A proline, whose ring ties its side chain back to its own backbone, ends a glycine-rich strand in the DUF4426 domain-containing protein from Solimonas. That strand, its neighbors and the adjoining loops form the site considered here, and the binder is a 115-residue nanobody.

Target sequence: MPMAVRGPRLLAAGLLLALAAACGRAPPPPASGLEVEGGSLSFSAVQGQPAPPPPQTLVVRVDKDKAKRIGTGPAVGETADWFTARIDGEPPELKLVVSITRTTLPPGDYRAQLEVATGDAQENLLQTRPIELNYRVLFRP

Starting nanobody: EVQLVESGGGLVQAGESLRLSCAASGSNFGIDTMGWYRQPPGKQREGVAAITNYNNISYAESVKGRFAISKANAKNTVYLQMNSLRPEDTAVYYCKVEQYGFEYWGQGTQVTVSS

Predicted structure:
């Protein structure tokens, strides 16, 4: 059952401190605690094309001292079914990976919102950052 | 803080039906997935059914065709209709909701199916 990827399963490292050490040369944590590079992504496809457009990524920066969990998923009320998202990597610098899952929509312009979210150790929500997704489906030539 | 209120458990005879309910309240975080898990006596907790906010539904093989998950259009409530119950369905049933991959669990409700 795919879901928005939370941080690692706290594998043997099981420690958020180990995640920070693994990044070594990463930029300083964001002053706000959670930052996403850019606020939107744009995709296009020809209706019915066999391969979806390539995934796109945004850089996510998290201050591990302010947030213990990070996740992503559709924004509140979002019902679009043409995308999926996951977070790869470890604090303080991670990637939000967004993929289009359908090319069969009628031609037109589609919008959706997803969010990156941080939580405390009890998974209470701390901050969210919205990302707008734009998807243009073109007529078959 | 999300709070989950489960109801509908109890003692029934094999072949009978029960309907479980789980209402999520306290916060309007937007819920990605709602589902049911169960823990039979002496066994590990196992998934039973799940429904996404896109209405994608999944079931454990052992309950397909007998159990049905649904949600109310009034958001944040999930149901599990359990038909043709068998003694092996005896378990504590837990509601789980997820948002952004964060998990929230109910307290569990006992379902006991006697032969």

All structures are computed, and so is every verdict on whether binding rises, falls or holds. Numbering runs sequentially along each chain, without an antibody scheme. Each trial alters the incumbent, the best design so far. The first incumbent is the starting nanobody, which cannot be placed reliably on the target.

## Trial 1: position 53

Relative to the starting design, N53H in CDR2 is predicted to bind better. The asparagine has no dependable placement to compare, but the histidine rests against target P74 and T79. Its flat ring plausibly offers the proline a broader surface than an amide does. H53 is carried forward.

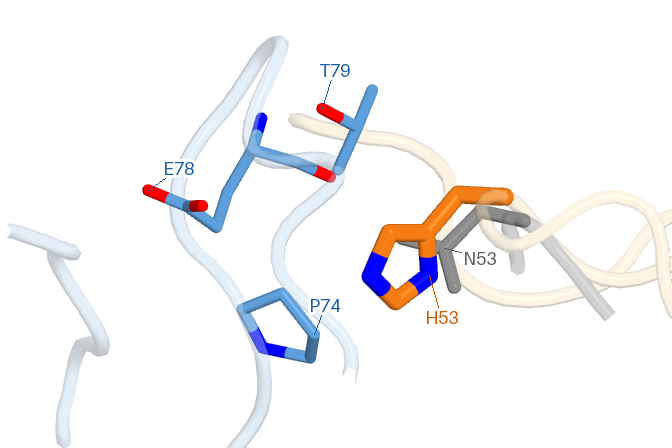
N53H near target P74, E78 and T79, with the old side chain gray, the new one orange and the target's residues blue. These views use one predicted model apiece and draw its polar contacts as dashes; the description keeps to bonds found in a majority of the models.

## Trial 2: positions 29 and 102

Consider F29S in CDR1 with F102W in CDR3. Predicted affinity rises sharply over the incumbent's. F29 only grazes target V76, whereas S29 hydrogen-bonds to target E115, a natural pairing of hydroxyl and carboxylate. W102 keeps the phenylalanine's contacts with target R69, I70, A117 and T118, and exchanges G119 and E123 for G71 and L125.

The pose shifts, and binder G30 gains a backbone-to-backbone hydrogen bond with target P74. Binder Y100 leaves target T128, while binder E103 and Y104 lose their bonds to target E123. The gain cannot be assigned to either substitution alone, and both are kept.

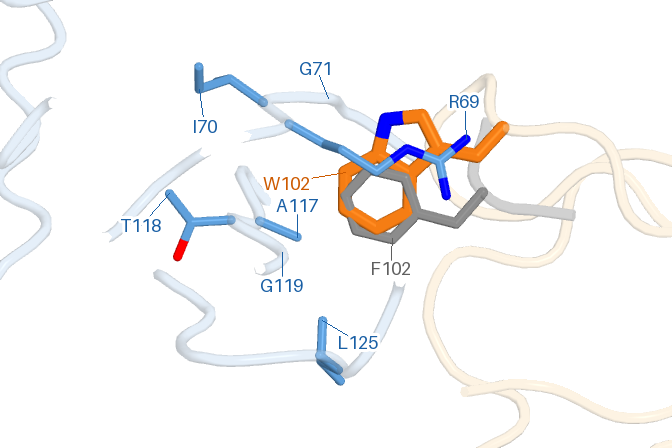
F102W among target R69, I70, G71, A117, T118, G119 and L125.

## Trial 3: positions 53 and 101

For the binder carrying H53L and G101S, predicted association is strongly disfavored relative to the incumbent. Leucine touches target P74 as histidine does, and serine, like glycine, only brushes target T72. Binder Y54 even gains contact with target A80, and W102 bonds to the backbone of target I70. These contacts do not explain the drop, and the incumbent stays.

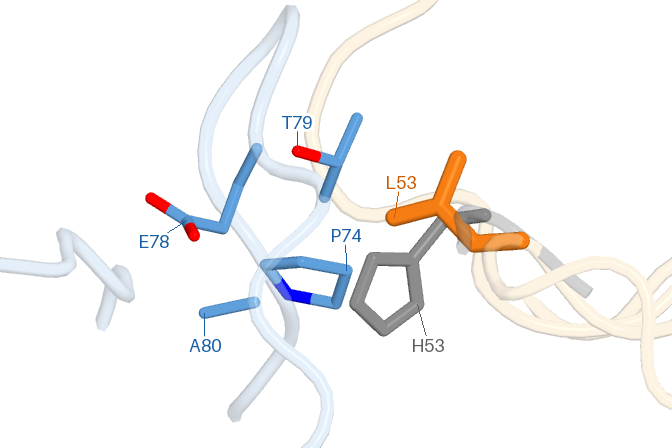
H53L beside target P74, E78, T79 and A80.

## Trial 4: position 102

Compared with the incumbent, W102G is expected to bind far worse. The tryptophan covers target R69, I70, G71, A117, T118 and L125, but the glycine variant has no reliable pose. This single substitution suggests that the indole is an anchor, lying over a patch where small side chains leave room for a broad ring. W102 stays.

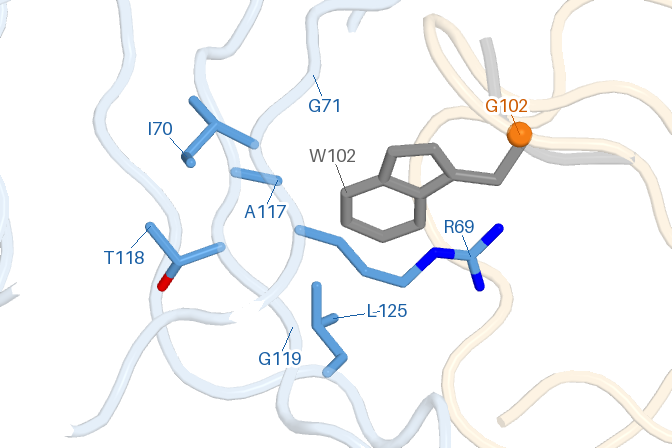
W102G, with the variant laid onto the earlier design's pose, near target R69, I70, G71, A117, T118 and L125.

## Trial 5: positions 32 and 56

Consider D32N in CDR1 with N56K in CDR2. Modelled affinity is raised above the incumbent's. D32 lies against target P74, while N32 lightly touches T72, G73 and P74. Position 56 makes no persistent contact with either side chain. Elsewhere, binder H53 gains a hydrogen bond to the backbone of target E78.

Both substitutions make the binder more positive, which may suit a site bearing E78, D81 and E115. Their separate effects are unknown, and the pair joins the incumbent.

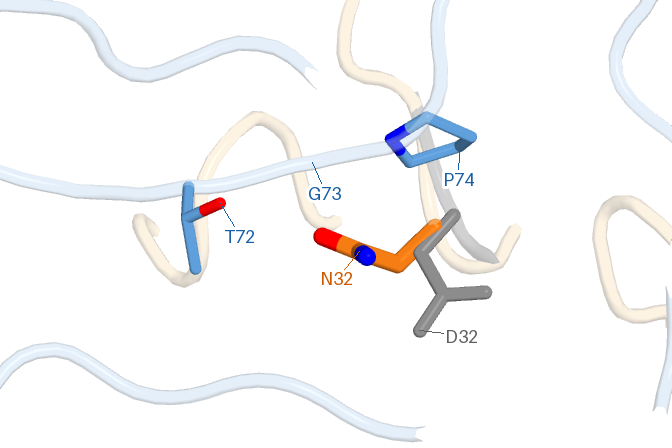
D32N next to target T72, G73 and P74.

## Trial 6: position 54

For the binder carrying Y54L, association is predicted to be less favorable than for the incumbent. Leucine retains the tyrosine's contacts with target T79 and D81 and adds A80. However, neighboring binder H53 loses both its packing and its hydrogen bond with target E78. The tyrosine may help hold CDR2 where the histidine can reach that loop, so it is retained.

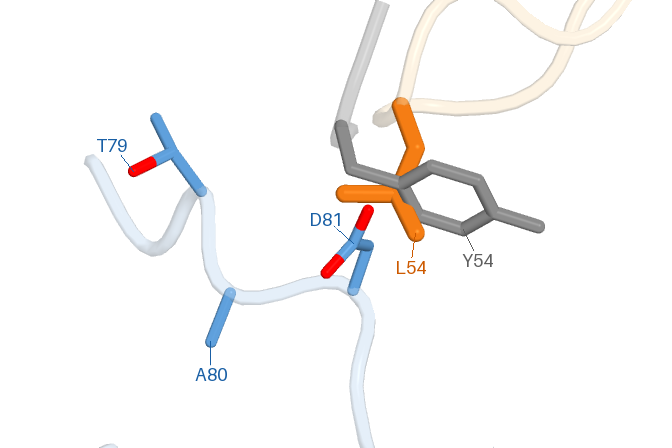
Y54L against target T79, A80 and D81.

## Trial 7: positions 29 and 30

Relative to the incumbent, S29T with G30A is predicted to bind worse. S29 hydrogen-bonds to target E115 and the backbone of V76, whereas T29 merely grazes V76. A30 touches target A75 and V76 but lacks the glycine's backbone bond to P74. Binder H53 moves from target E78 to T79 and A80, binder N32 settles against P74, and binder Y100 loses G73.

Each substitution adds just a methyl group, suggesting that CDR1 fits too closely here for extra bulk. Neither is kept.

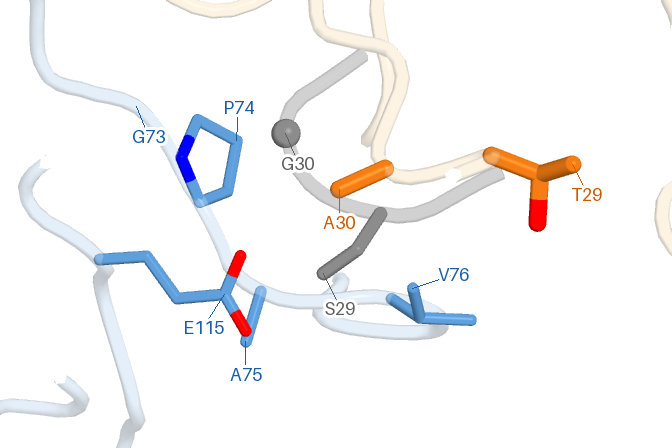
G30A and S29T near target G73, P74, A75, V76 and E115.

## Trial 8: positions 100 and 102

Consider Y100F with W102K. Computed affinity falls far below the incumbent's, and the variant cannot be placed with confidence. In the incumbent, Y100 lies along target G71, T72, G73, A117 and L125, pairs its backbone with that of T72, and hydrogen-bonds to E115.

Phenylalanine lacks the hydroxyl suited to that glutamate. Lysine replaces the broad indole with a flexible, positive chain near target R69. Either could be damaging, and both are discarded.

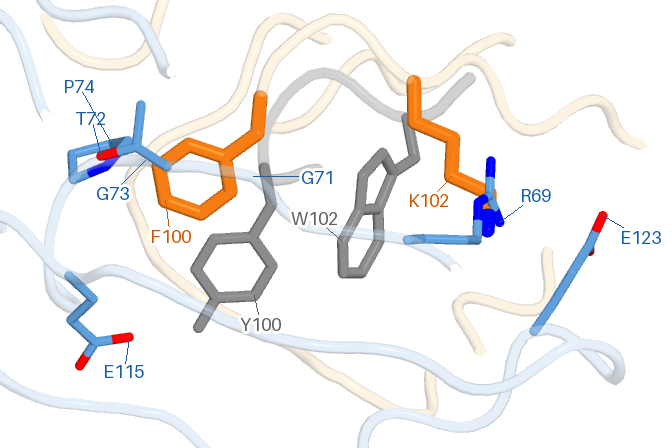
Y100F and W102K, with the variant laid onto the earlier design's pose, near target R69, G71, T72, G73, E115 and E123.

## Trial 9: positions 53 and 102

For the binder carrying the reversions H53N and W102F, modelled association is much less favorable than the incumbent's. N53 keeps the backbone bond to target E78 but loses the histidine's packing against P74 and E78. F102 trades target L125 for G119 and E123.

The pose shifts, and binder S29 and G30 lose their hydrogen bonds to the target. New contacts from binder E1 to target N124, and from binder Y100 to target E115 and T128, evidently do not compensate. H53 and W102 may together support the pose that lets CDR1 engage, and both remain.

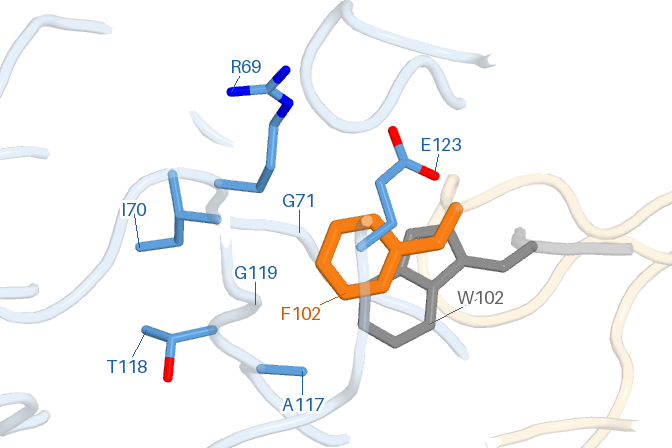
W102F among target R69, I70, G71, A117, T118, G119 and E123.

## Trial 10: positions 28 and 32

Against the incumbent, N28R with N32D is expected to bind worse. N28 sits against target V76, while the longer arginine only skims V76 and L125. D32 returns to lying against target P74. Binder S29 loses its bond to the V76 backbone, and binder Y100 loses target G73. Poorer packing at 28 or the restored negative charge at 32 could be responsible, and neither substitution is adopted.

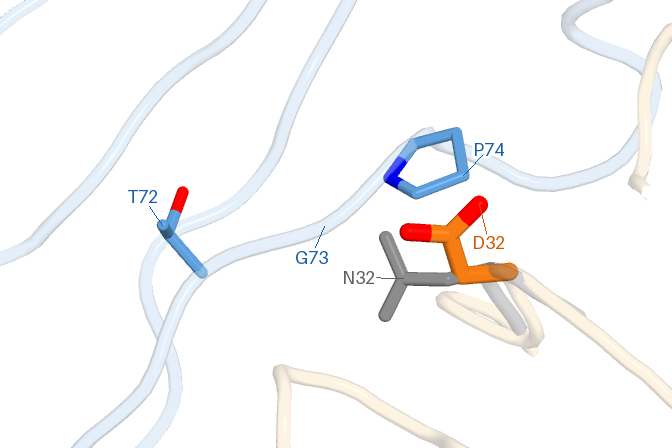
N32D next to target T72, G73 and P74.

## Trial 11: positions 31 and 100

Consider I31L with Y100L. Predicted affinity drops steeply from the incumbent's. Position 31 barely reaches target P74 with either side chain. L100 still touches target G71, T72 and A117, but gives up G73, L125 and the hydrogen bonds to T72 and E115. Binder S29 also loses its bond to target V76, and binder H53 leaves E78.

The contacts point to position 100, where leucine supplies neither a ring nor a hydrogen-bond donor, although I31L is not tested separately. The incumbent stands.

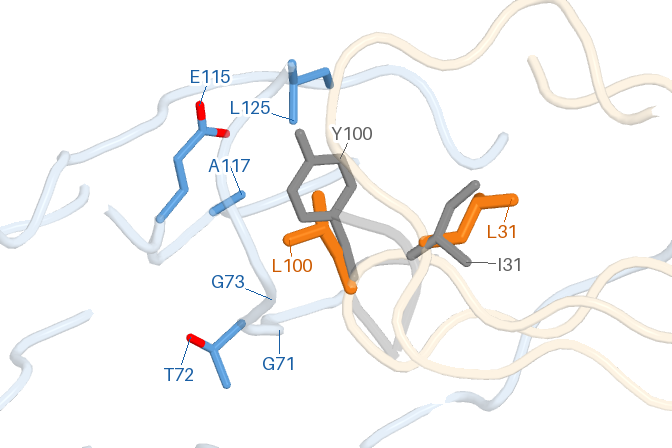
Y100L and I31L, with the old binder laid onto the new pose, near target G71, T72, G73, E115, A117 and L125.

## Trial 12: position 32

For the binder carrying N32Q, predicted association is roughly on par with the incumbent. Where asparagine makes only light contact, the longer glutamine bonds to the backbone of target T72 and rests against G73 and P74. Binder S29 meanwhile loses its bond to the backbone of target V76, so gain and loss may cancel. Either neutral amide seems acceptable, and N32 stays.

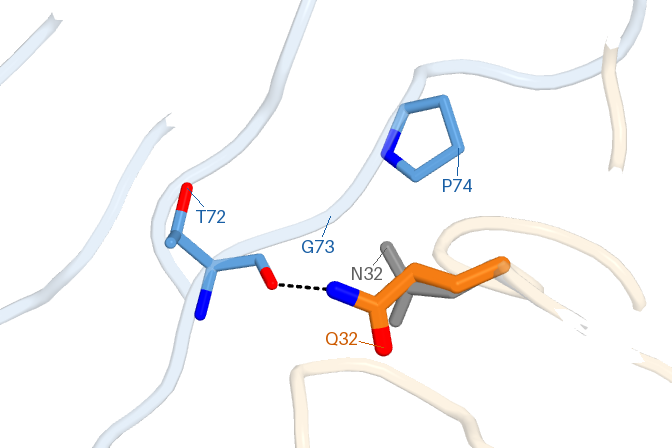
N32Q beside target T72, G73 and P74.

## Trial 13: position 100

Relative to the incumbent, Y100T is predicted to bind far worse. No dependable pose remains to replace the tyrosine's contacts along target G71 to G73 and with E115, A117 and L125. Threonine has a hydroxyl, but is presumably too short to cover the strand and reach the glutamate. This substitution isolates the importance of Y100, which is retained.

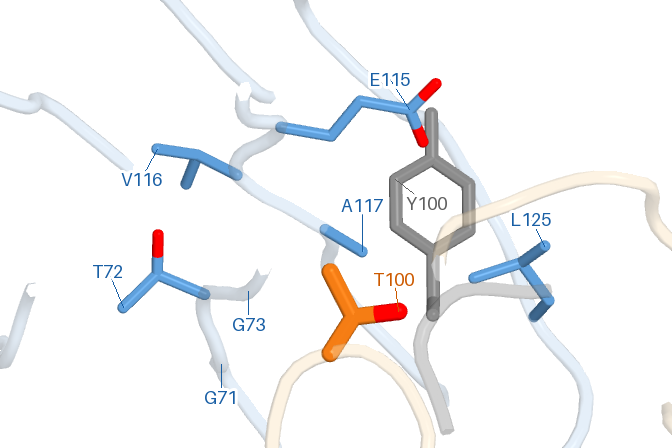
Y100T near target G71, T72, G73, E115, V116, A117 and L125.

## Trial 14: positions 30 and 100

Consider G30Y with Y100W. Modelled affinity is lowered greatly relative to the incumbent. W100 preserves the hydrogen bonds to target T72 and E115 and most of the packing, exchanging G73 for T128. Y30 leans on target V76 but loses the backbone bond to P74. Binder S29 loses its bonds to V76 and E115, and binder H53 slides from target E78 to T79 and A80.

The disruption resembles that of trial 7, suggesting that bulk at position 30 displaces CDR1. Tryptophan at 100 cannot be judged separately, and the pair is dropped.

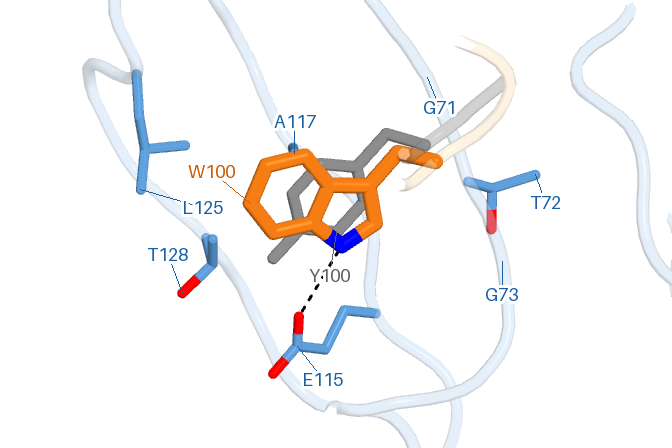
Y100W among target G71, T72, G73, E115, A117, L125 and T128.

## Trial 15: positions 30 and 54

For the binder carrying G30L and Y54I, computed association is heavily disfavored relative to the incumbent. I54 touches target T79 and D81 as tyrosine does. L30 contacts target V76 at the expense of the P74 backbone bond. Again binder S29 loses its bonds to V76 and E115, and binder H53 its bond to E78.

Binder E1, W102 and Y104 gain contacts with target N124, G119 and E123, respectively, without rescuing the design. Crowding at position 30 is again a plausible cause, though Y54I may contribute. Neither is kept.

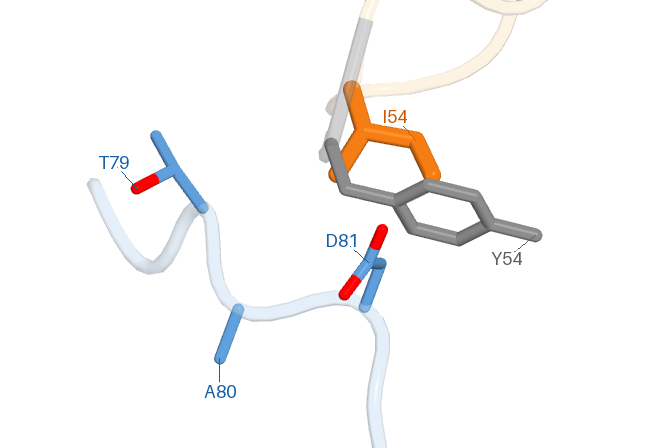
Y54I against target T79, A80 and D81.

## What this target wants

The best design overall comes from trial 5 and carries F29S, D32N, N53H, N56K and F102W. It is predicted to bind far better than the starting nanobody, with a confidently modelled interface.

Final nanobody: EVQLVESGGGLVQAGESLRLSCAASGSNSGINTMGWYRQPPGKQREGVAAITHYNKISYAESVKGRFAISKANAKNTVYLQMNSLRPEDTAVYYCKVEQYGWEYWGQGTQVTVSS

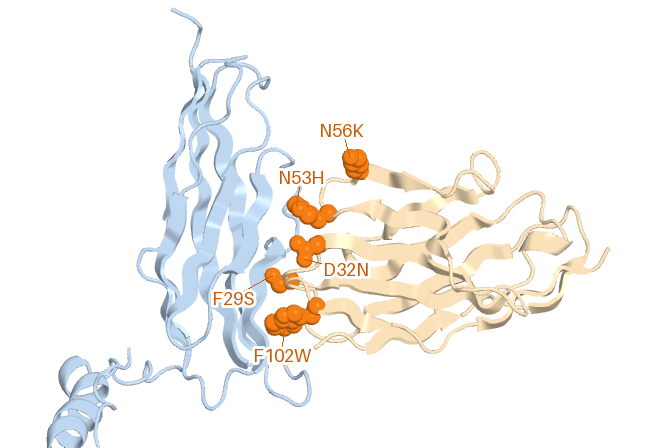
The whole final complex, with the target pale blue, the binder pale orange and the side chains that differ from the start as orange spheres.

The predictions favor large aromatic residues in CDR3. Binder Y100 covers the target strand from G71 to G73 and hydrogen-bonds to T72 and E115, while W102 spans the patch from R69 to L125. Binder Y104 adds a hydrogen bond to target R69, though it is never varied.

In CDR1, they favor a small hydroxyl side chain at 29 for target E115 and the V76 backbone, and glycine at 30 for the backbone bond to P74. Binder N28 rests against V76, and a neutral amide suits position 32. In CDR2, they favor histidine at 53 against target P74 and E78, with tyrosine at 54 over T79 and D81. The evidence for several of these preferences comes only from paired substitutions.

The predictions argue against small or nonaromatic residues at 100 and 102, any side chain at 30, and aliphatic replacements at 53 and 54. New contacts at the edge of the site do not appear to make up for losing the hydrogen bonds around target P74 and E115.